Editing a minibinder against a DUF7079 domain-containing protein

The target is a DUF7079 domain-containing protein from Burkholderiaceae.

Target sequence: MADSVSARERRNCWLVMSDLFVDNEVDYKAVAEALVRDCPNMDCAELKRTLFEEVAPVLGTNGLTPAPSVWMGFDGDAVIRDVAERLTQQHLSFYRRVTGGIWSRMCRILFRSWWTELERELKTLGKA

Starting binder: SRERLLRFLYRLRADIYEFIAYWQFRLYRRYGGYNEEYYRRFAPYFDEDEEVGVEGVFILQDLSILYYLTSFLIERLERAQ

However plausible they look, the structures and binding effects here are computed, not measured.

Introducing Y28L, in the binder's first helix, is predicted to leave binding about the same. Tyrosine lies against target W71 and F74 and hydrogen-bonds to the backbone of target L59, while leucine only grazes target S69. New packing between binder I20 and target L64 may compensate. The starting design remains the baseline.

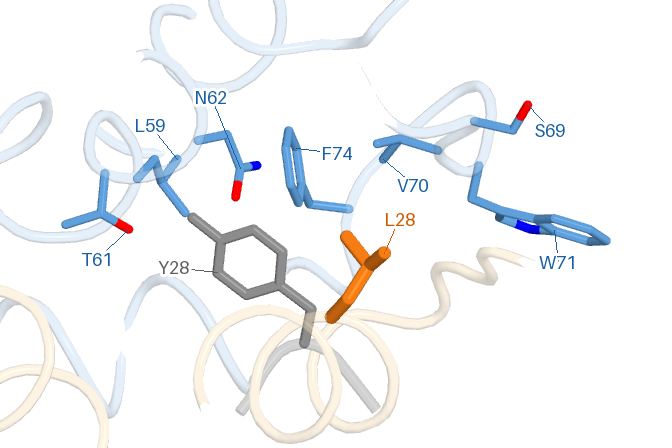
Y28L, with the old side chain gray, the new one orange, and target residues including L59, W71 and F74 blue. In every panel, a dashed line is a polar contact in that particular model; the text follows the consensus of the predictions, so the two can differ.

Introduced into the baseline, A21E and S64G produce a predicted gain in binding, and both are kept. Binder position 21 has no steady target contact before or after. In the third helix, serine rests on target W103, whereas glycine just brushes it and target L64. These contacts don't explain the gain, and neither edit can be credited alone.

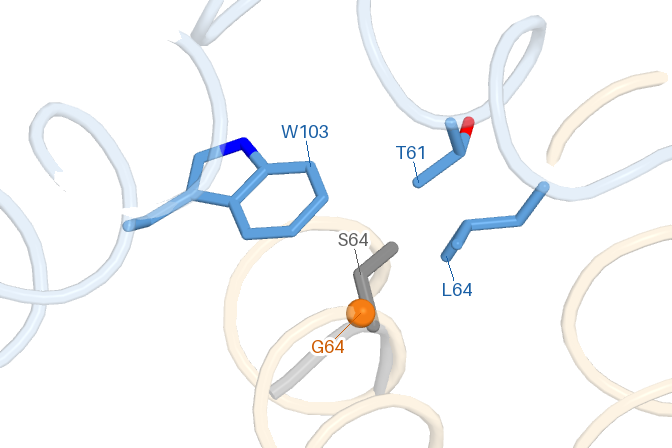
S64G with target T61, L64 and W103.

When I20L and Y31L are introduced, the modelled complex is weaker, so both are dropped. Binder L20 packs more fully on target T61 and L64, but L31 gives up tyrosine's contacts with target V58, L59 and D82, including the hydrogen bond to D82. Losing the ring and hydroxyl probably outweighs the added packing.

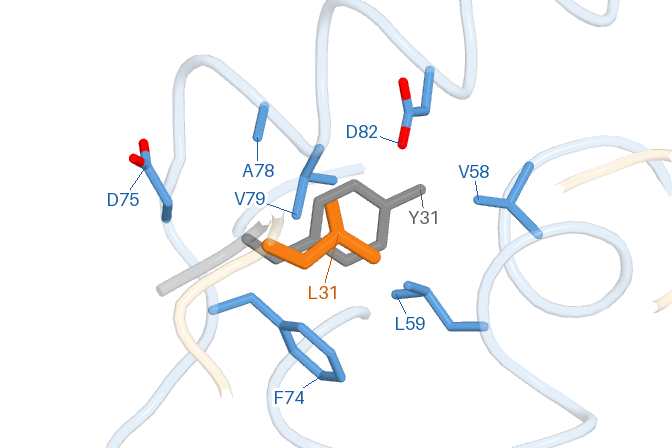
Y31L with target V58, L59, F74 and D82.

Introducing F25L, F58E and I65M is expected to lower binding sharply, and the baseline stands. Beforehand, binder F25 skims target W71, F58 lies against target R86, Q89 and R96, and I65 nestles among target T99, I102, W103 and M106. The edited binder cannot be placed reliably, so disrupted third-helix packing is only a guess at the cause.

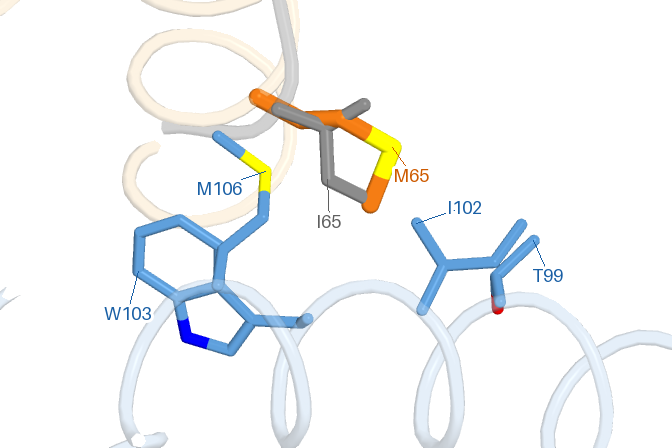
I65M with target T99, I102, W103 and M106.

In the next step, Y31W and Y68W produce a predicted loss in binding and are discarded. Either ring at binder position 68 contacts target M106. Binder W31 keeps most of tyrosine's partners but loses target V79, and binder Q24 loses hydrogen bonds to target T61 and N62. Extra bulk may shift the first helix.

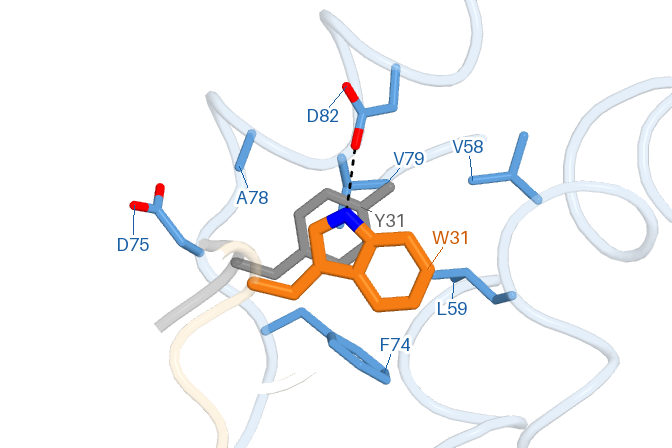
Y31W with target F74, A78, V79 and D82.

With E21Y, W23Y and N35D introduced, the computed complex is weaker, and none is kept. Binder Y21 gains packing on target T65, while position 23 stays out of steady contact. In the binder's loop, N35 hydrogen-bonds to the backbone of target V70 and leans on W71, but aspartate only grazes target P68 and S69. That lost attachment may contribute.

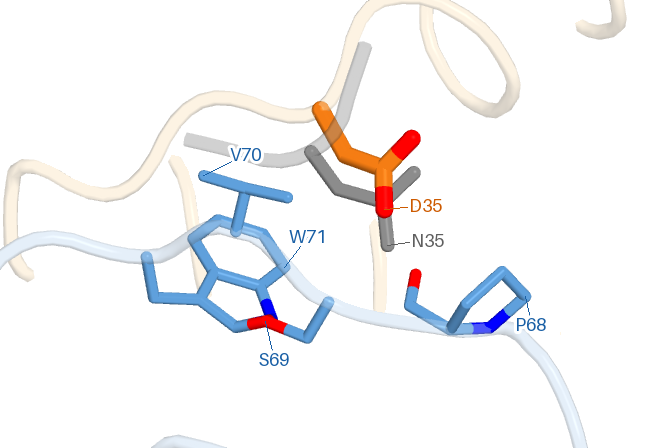
N35D with target P68, S69, V70 and W71.

Introducing Y17Q is predicted to raise binding, and it joins the baseline. Both side chains reach target T65 from the first helix, so a ring seems unnecessary here. Binder D62 gains packing on target Y95, but several first-helix contacts disappear, leaving no clear explanation.

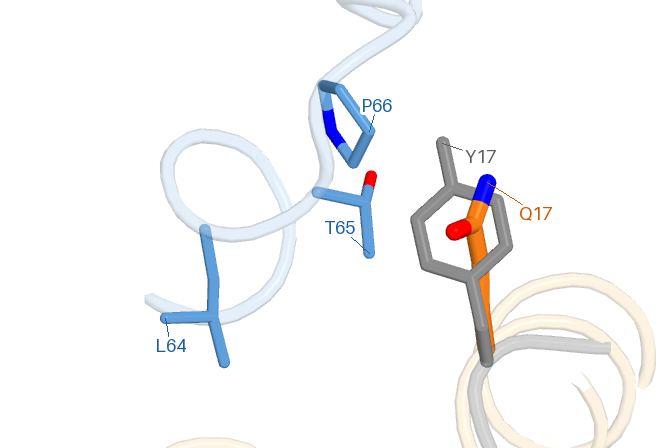
Y17Q with target L64, T65 and P66.

Added to this baseline, L27K produces a loss in predicted binding and is dropped. Leucine hardly meets target D82, whereas lysine hydrogen-bonds to the backbone of target V58. That bond may not repay the cost of drawing a charge away from water, and binder F58 and D62 lose packing on target Q90 and Y95, respectively.

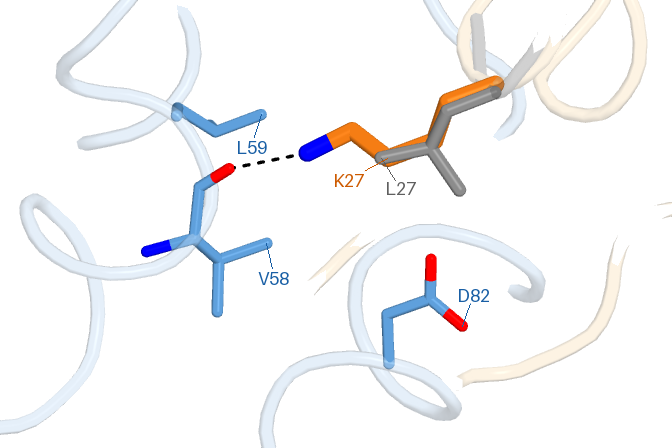
L27K with target V58, L59 and D82.

When G33A is introduced, the modelled complex is about as tight as before, and the baseline is unchanged. The binder's loop glycine skims target W71 through F74, while alanine's methyl settles against W71 and F74. This small addition apparently buys little alone.

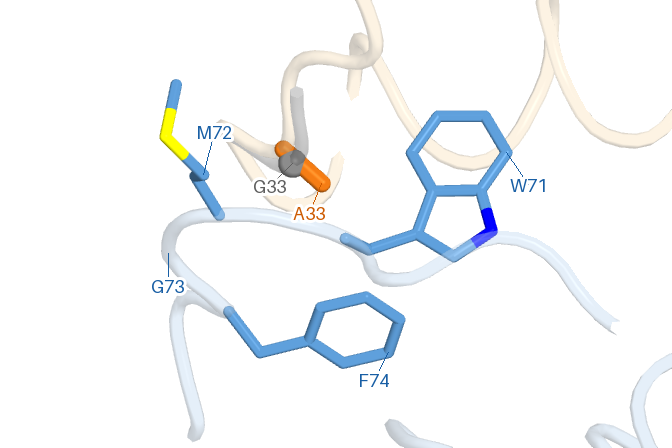
G33A with target W71, M72, G73 and F74.

Introducing N35M is expected to lower binding, so asparagine stays. Methionine lies against target S69 and V70 but forfeits the hydrogen bond to V70's backbone and the packing on target W71. Like aspartate, it has no side-chain donor, which suggests this position needs to donate a hydrogen bond.

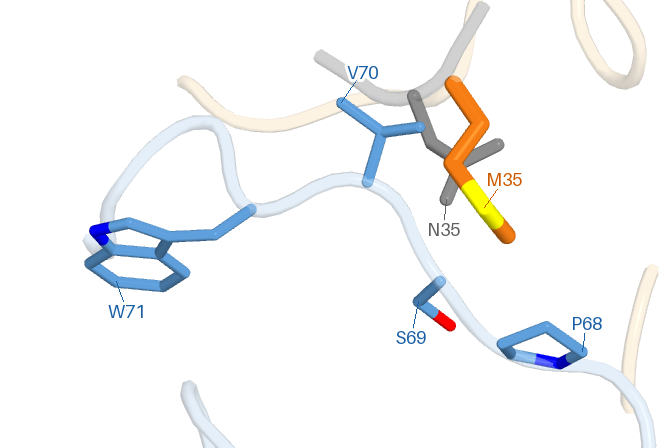
N35M with target S69, V70 and W71.

Introduced together, L27K and Y28A produce a large predicted loss in binding, and neither is kept. Lysine only brushes target W71 and D82. Binder Y28 spans target L59, N62, W71 and F74, of which alanine retains just W71. Since L27K alone costs less, removing the ring probably deepens the loss, although leucine was tolerated there earlier.

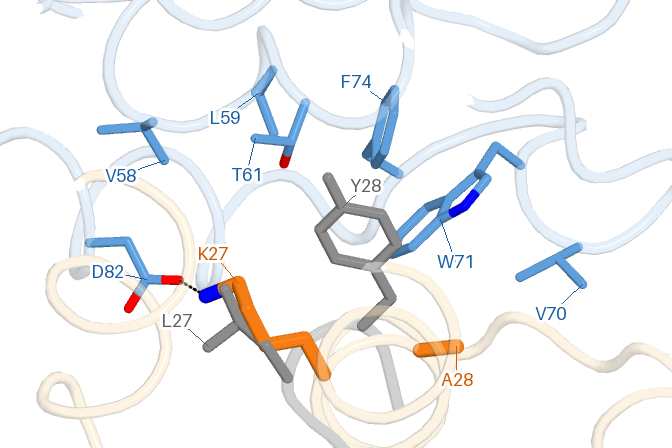
Y28A and L27K with target L59, W71, F74 and D82.

When Y28F, G33A and Y68V are introduced, the predicted complex is tighter, and this becomes the baseline. Binder F28 keeps target L59, N62 and W71 but loses F74, A33 rests on target W71, and the smaller V68 still reaches target M106 and L110. Binder E21 now meets target T65, and Q24 gains a hydrogen bond to target N62's backbone. G33A alone was about neutral, so the benefit probably involves the other edits or the combination.

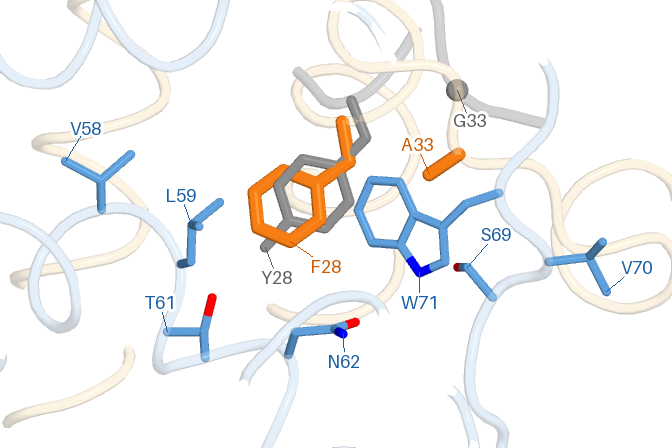
Y28F and G33A with target L59, N62 and W71.

Introducing R30P is predicted to lower binding, and it is rejected. Arginine forms a salt bridge with target D82, despite the like charge of target R81 nearby. Proline loses that bridge and contacts target V70 and W71 instead. Lacking a backbone NH, it may distort the first helix and change how the binder sits.

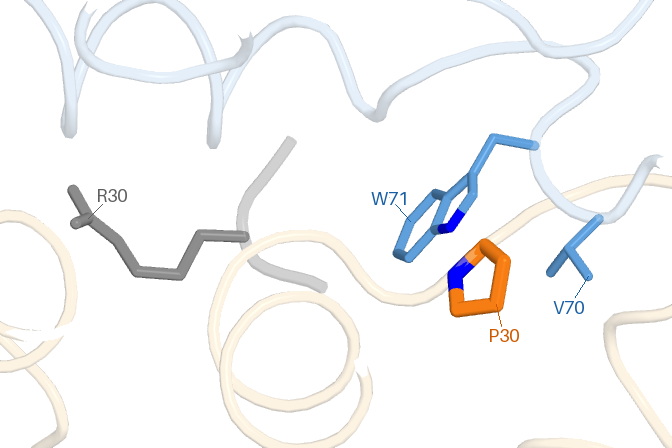
R30P with target V70 and W71, the old binder overlaid on the new pose.

Placed in the baseline's third helix, L60E produces a computed loss in binding and is dropped. Glutamate keeps leucine's packing on target T61 and adds a hydrogen bond to it. However, binder Q24 loses its bonds to target T61 and the N62 backbone, so the new bond may come at the expense of better ones.

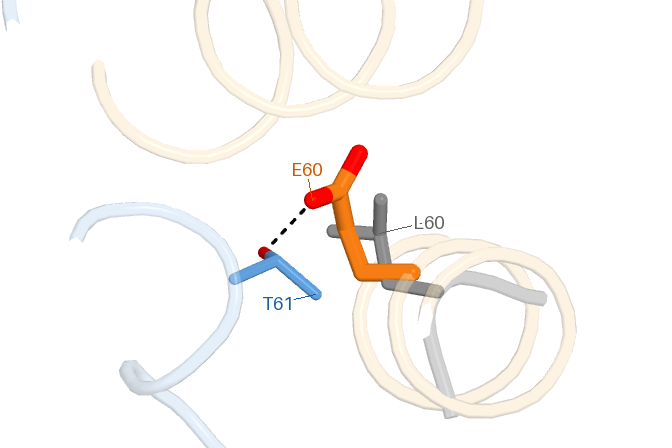
L60E with target T61.

When E21I is introduced, the modelled complex is weaker, so glutamate stays. Both residues contact target T65, but with isoleucine, binder Q24 loses its bond to target N62's backbone and F28 loses its packing on N62. Other contacts form, so the cause is uncertain, though a greasy side chain may suit this polar spot less well.

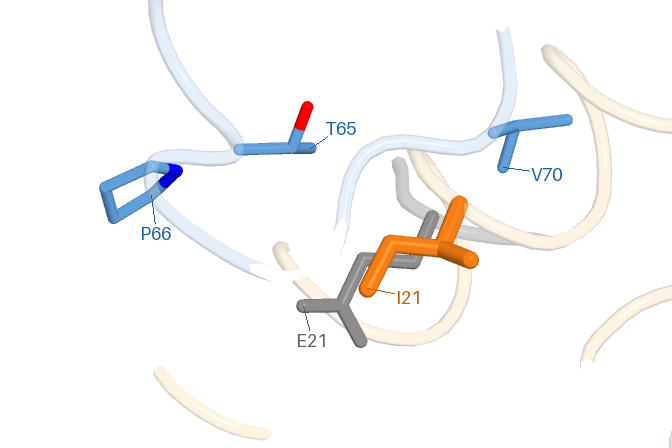
E21I with target T65, P66 and V70.

Introducing E21R is expected to lower binding, and it is not carried forward. Arginine retains target T65 and hydrogen-bonds to the backbone of target A67. Meanwhile, binder G32 and Y34 lose their backbone pairing with target M72 and V70, and Q24 again loses the target N62 backbone. Glutamate may better preserve the surrounding fit.

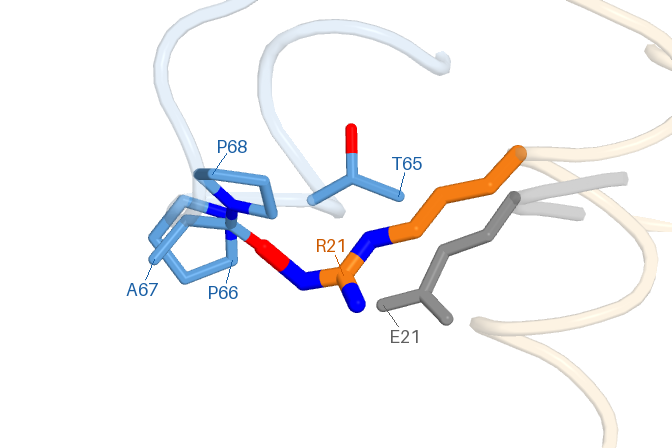
E21R with target T65, P66, A67 and P68.

Introduced into the baseline, Q61M, D62E and V68I produce a large loss in predicted binding and are discarded. Binder E62 keeps the hydrogen bond to target Y95, and I68 adds target L64 to valine's partners. Binder M61 lies against target P57 and W103 but cannot replace glutamine's hydrogen bonds to target R86 and T99. That is a plausible cause, though this step doesn't isolate it and the loop's backbone pairing also disappears.

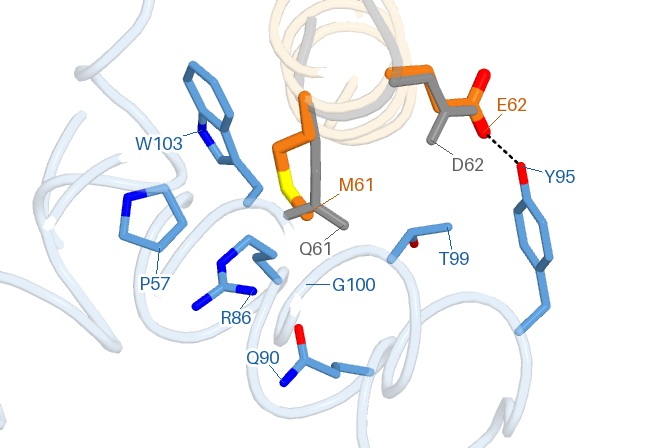
Q61M and D62E with target R86, Y95, T99 and W103.

The best design carries Y17Q, A21E, Y28F, G33A, S64G and Y68V. It is predicted to bind far better than the start, with a confidently modelled interface.

Final binder: SRERLLRFLYRLRADIQEFIEYWQFRLFRRYGAYNEEYYRRFAPYFDEDEEVGVEGVFILQDLGILYVLTSFLIERLERAQ

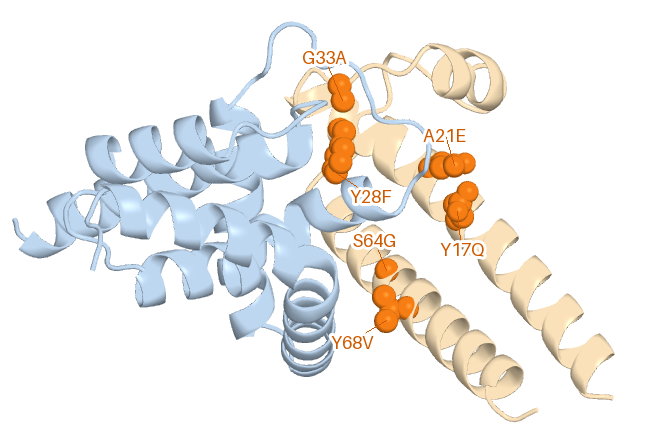
The whole final complex, with the target pale blue, the binder pale orange, and side chains that differ from the start as orange spheres.

On the binder's first helix, the predictions favor a sizeable hydrophobic residue at 28 against target L59 and W71, and tyrosine at 31 and arginine at 30 engaging target D82. They also favor Q24 bonding to target T61 and N62, with glutamine at 17 and glutamate at 21. The following loop does best with a small residue at 33, a donor such as asparagine at 35, and its backbone paired with target V70 and M72.

On the third helix, the favored design has F58 against target R86 and R96, Q61 bonding to target R86 and T99, and aliphatic I65 and V68 on the patch formed by target W103, M106 and L110. These preferences rest on combined edits, so they are less certain.

The predictions argue against proline at binder position 30, lysine at 27, glutamate at 60, isoleucine or arginine at 21, and probably alanine at 28. They also discourage trading the amides at 35 and, more tentatively, 61 for hydrophobic side chains, or adding a hydrogen bond that displaces existing contacts.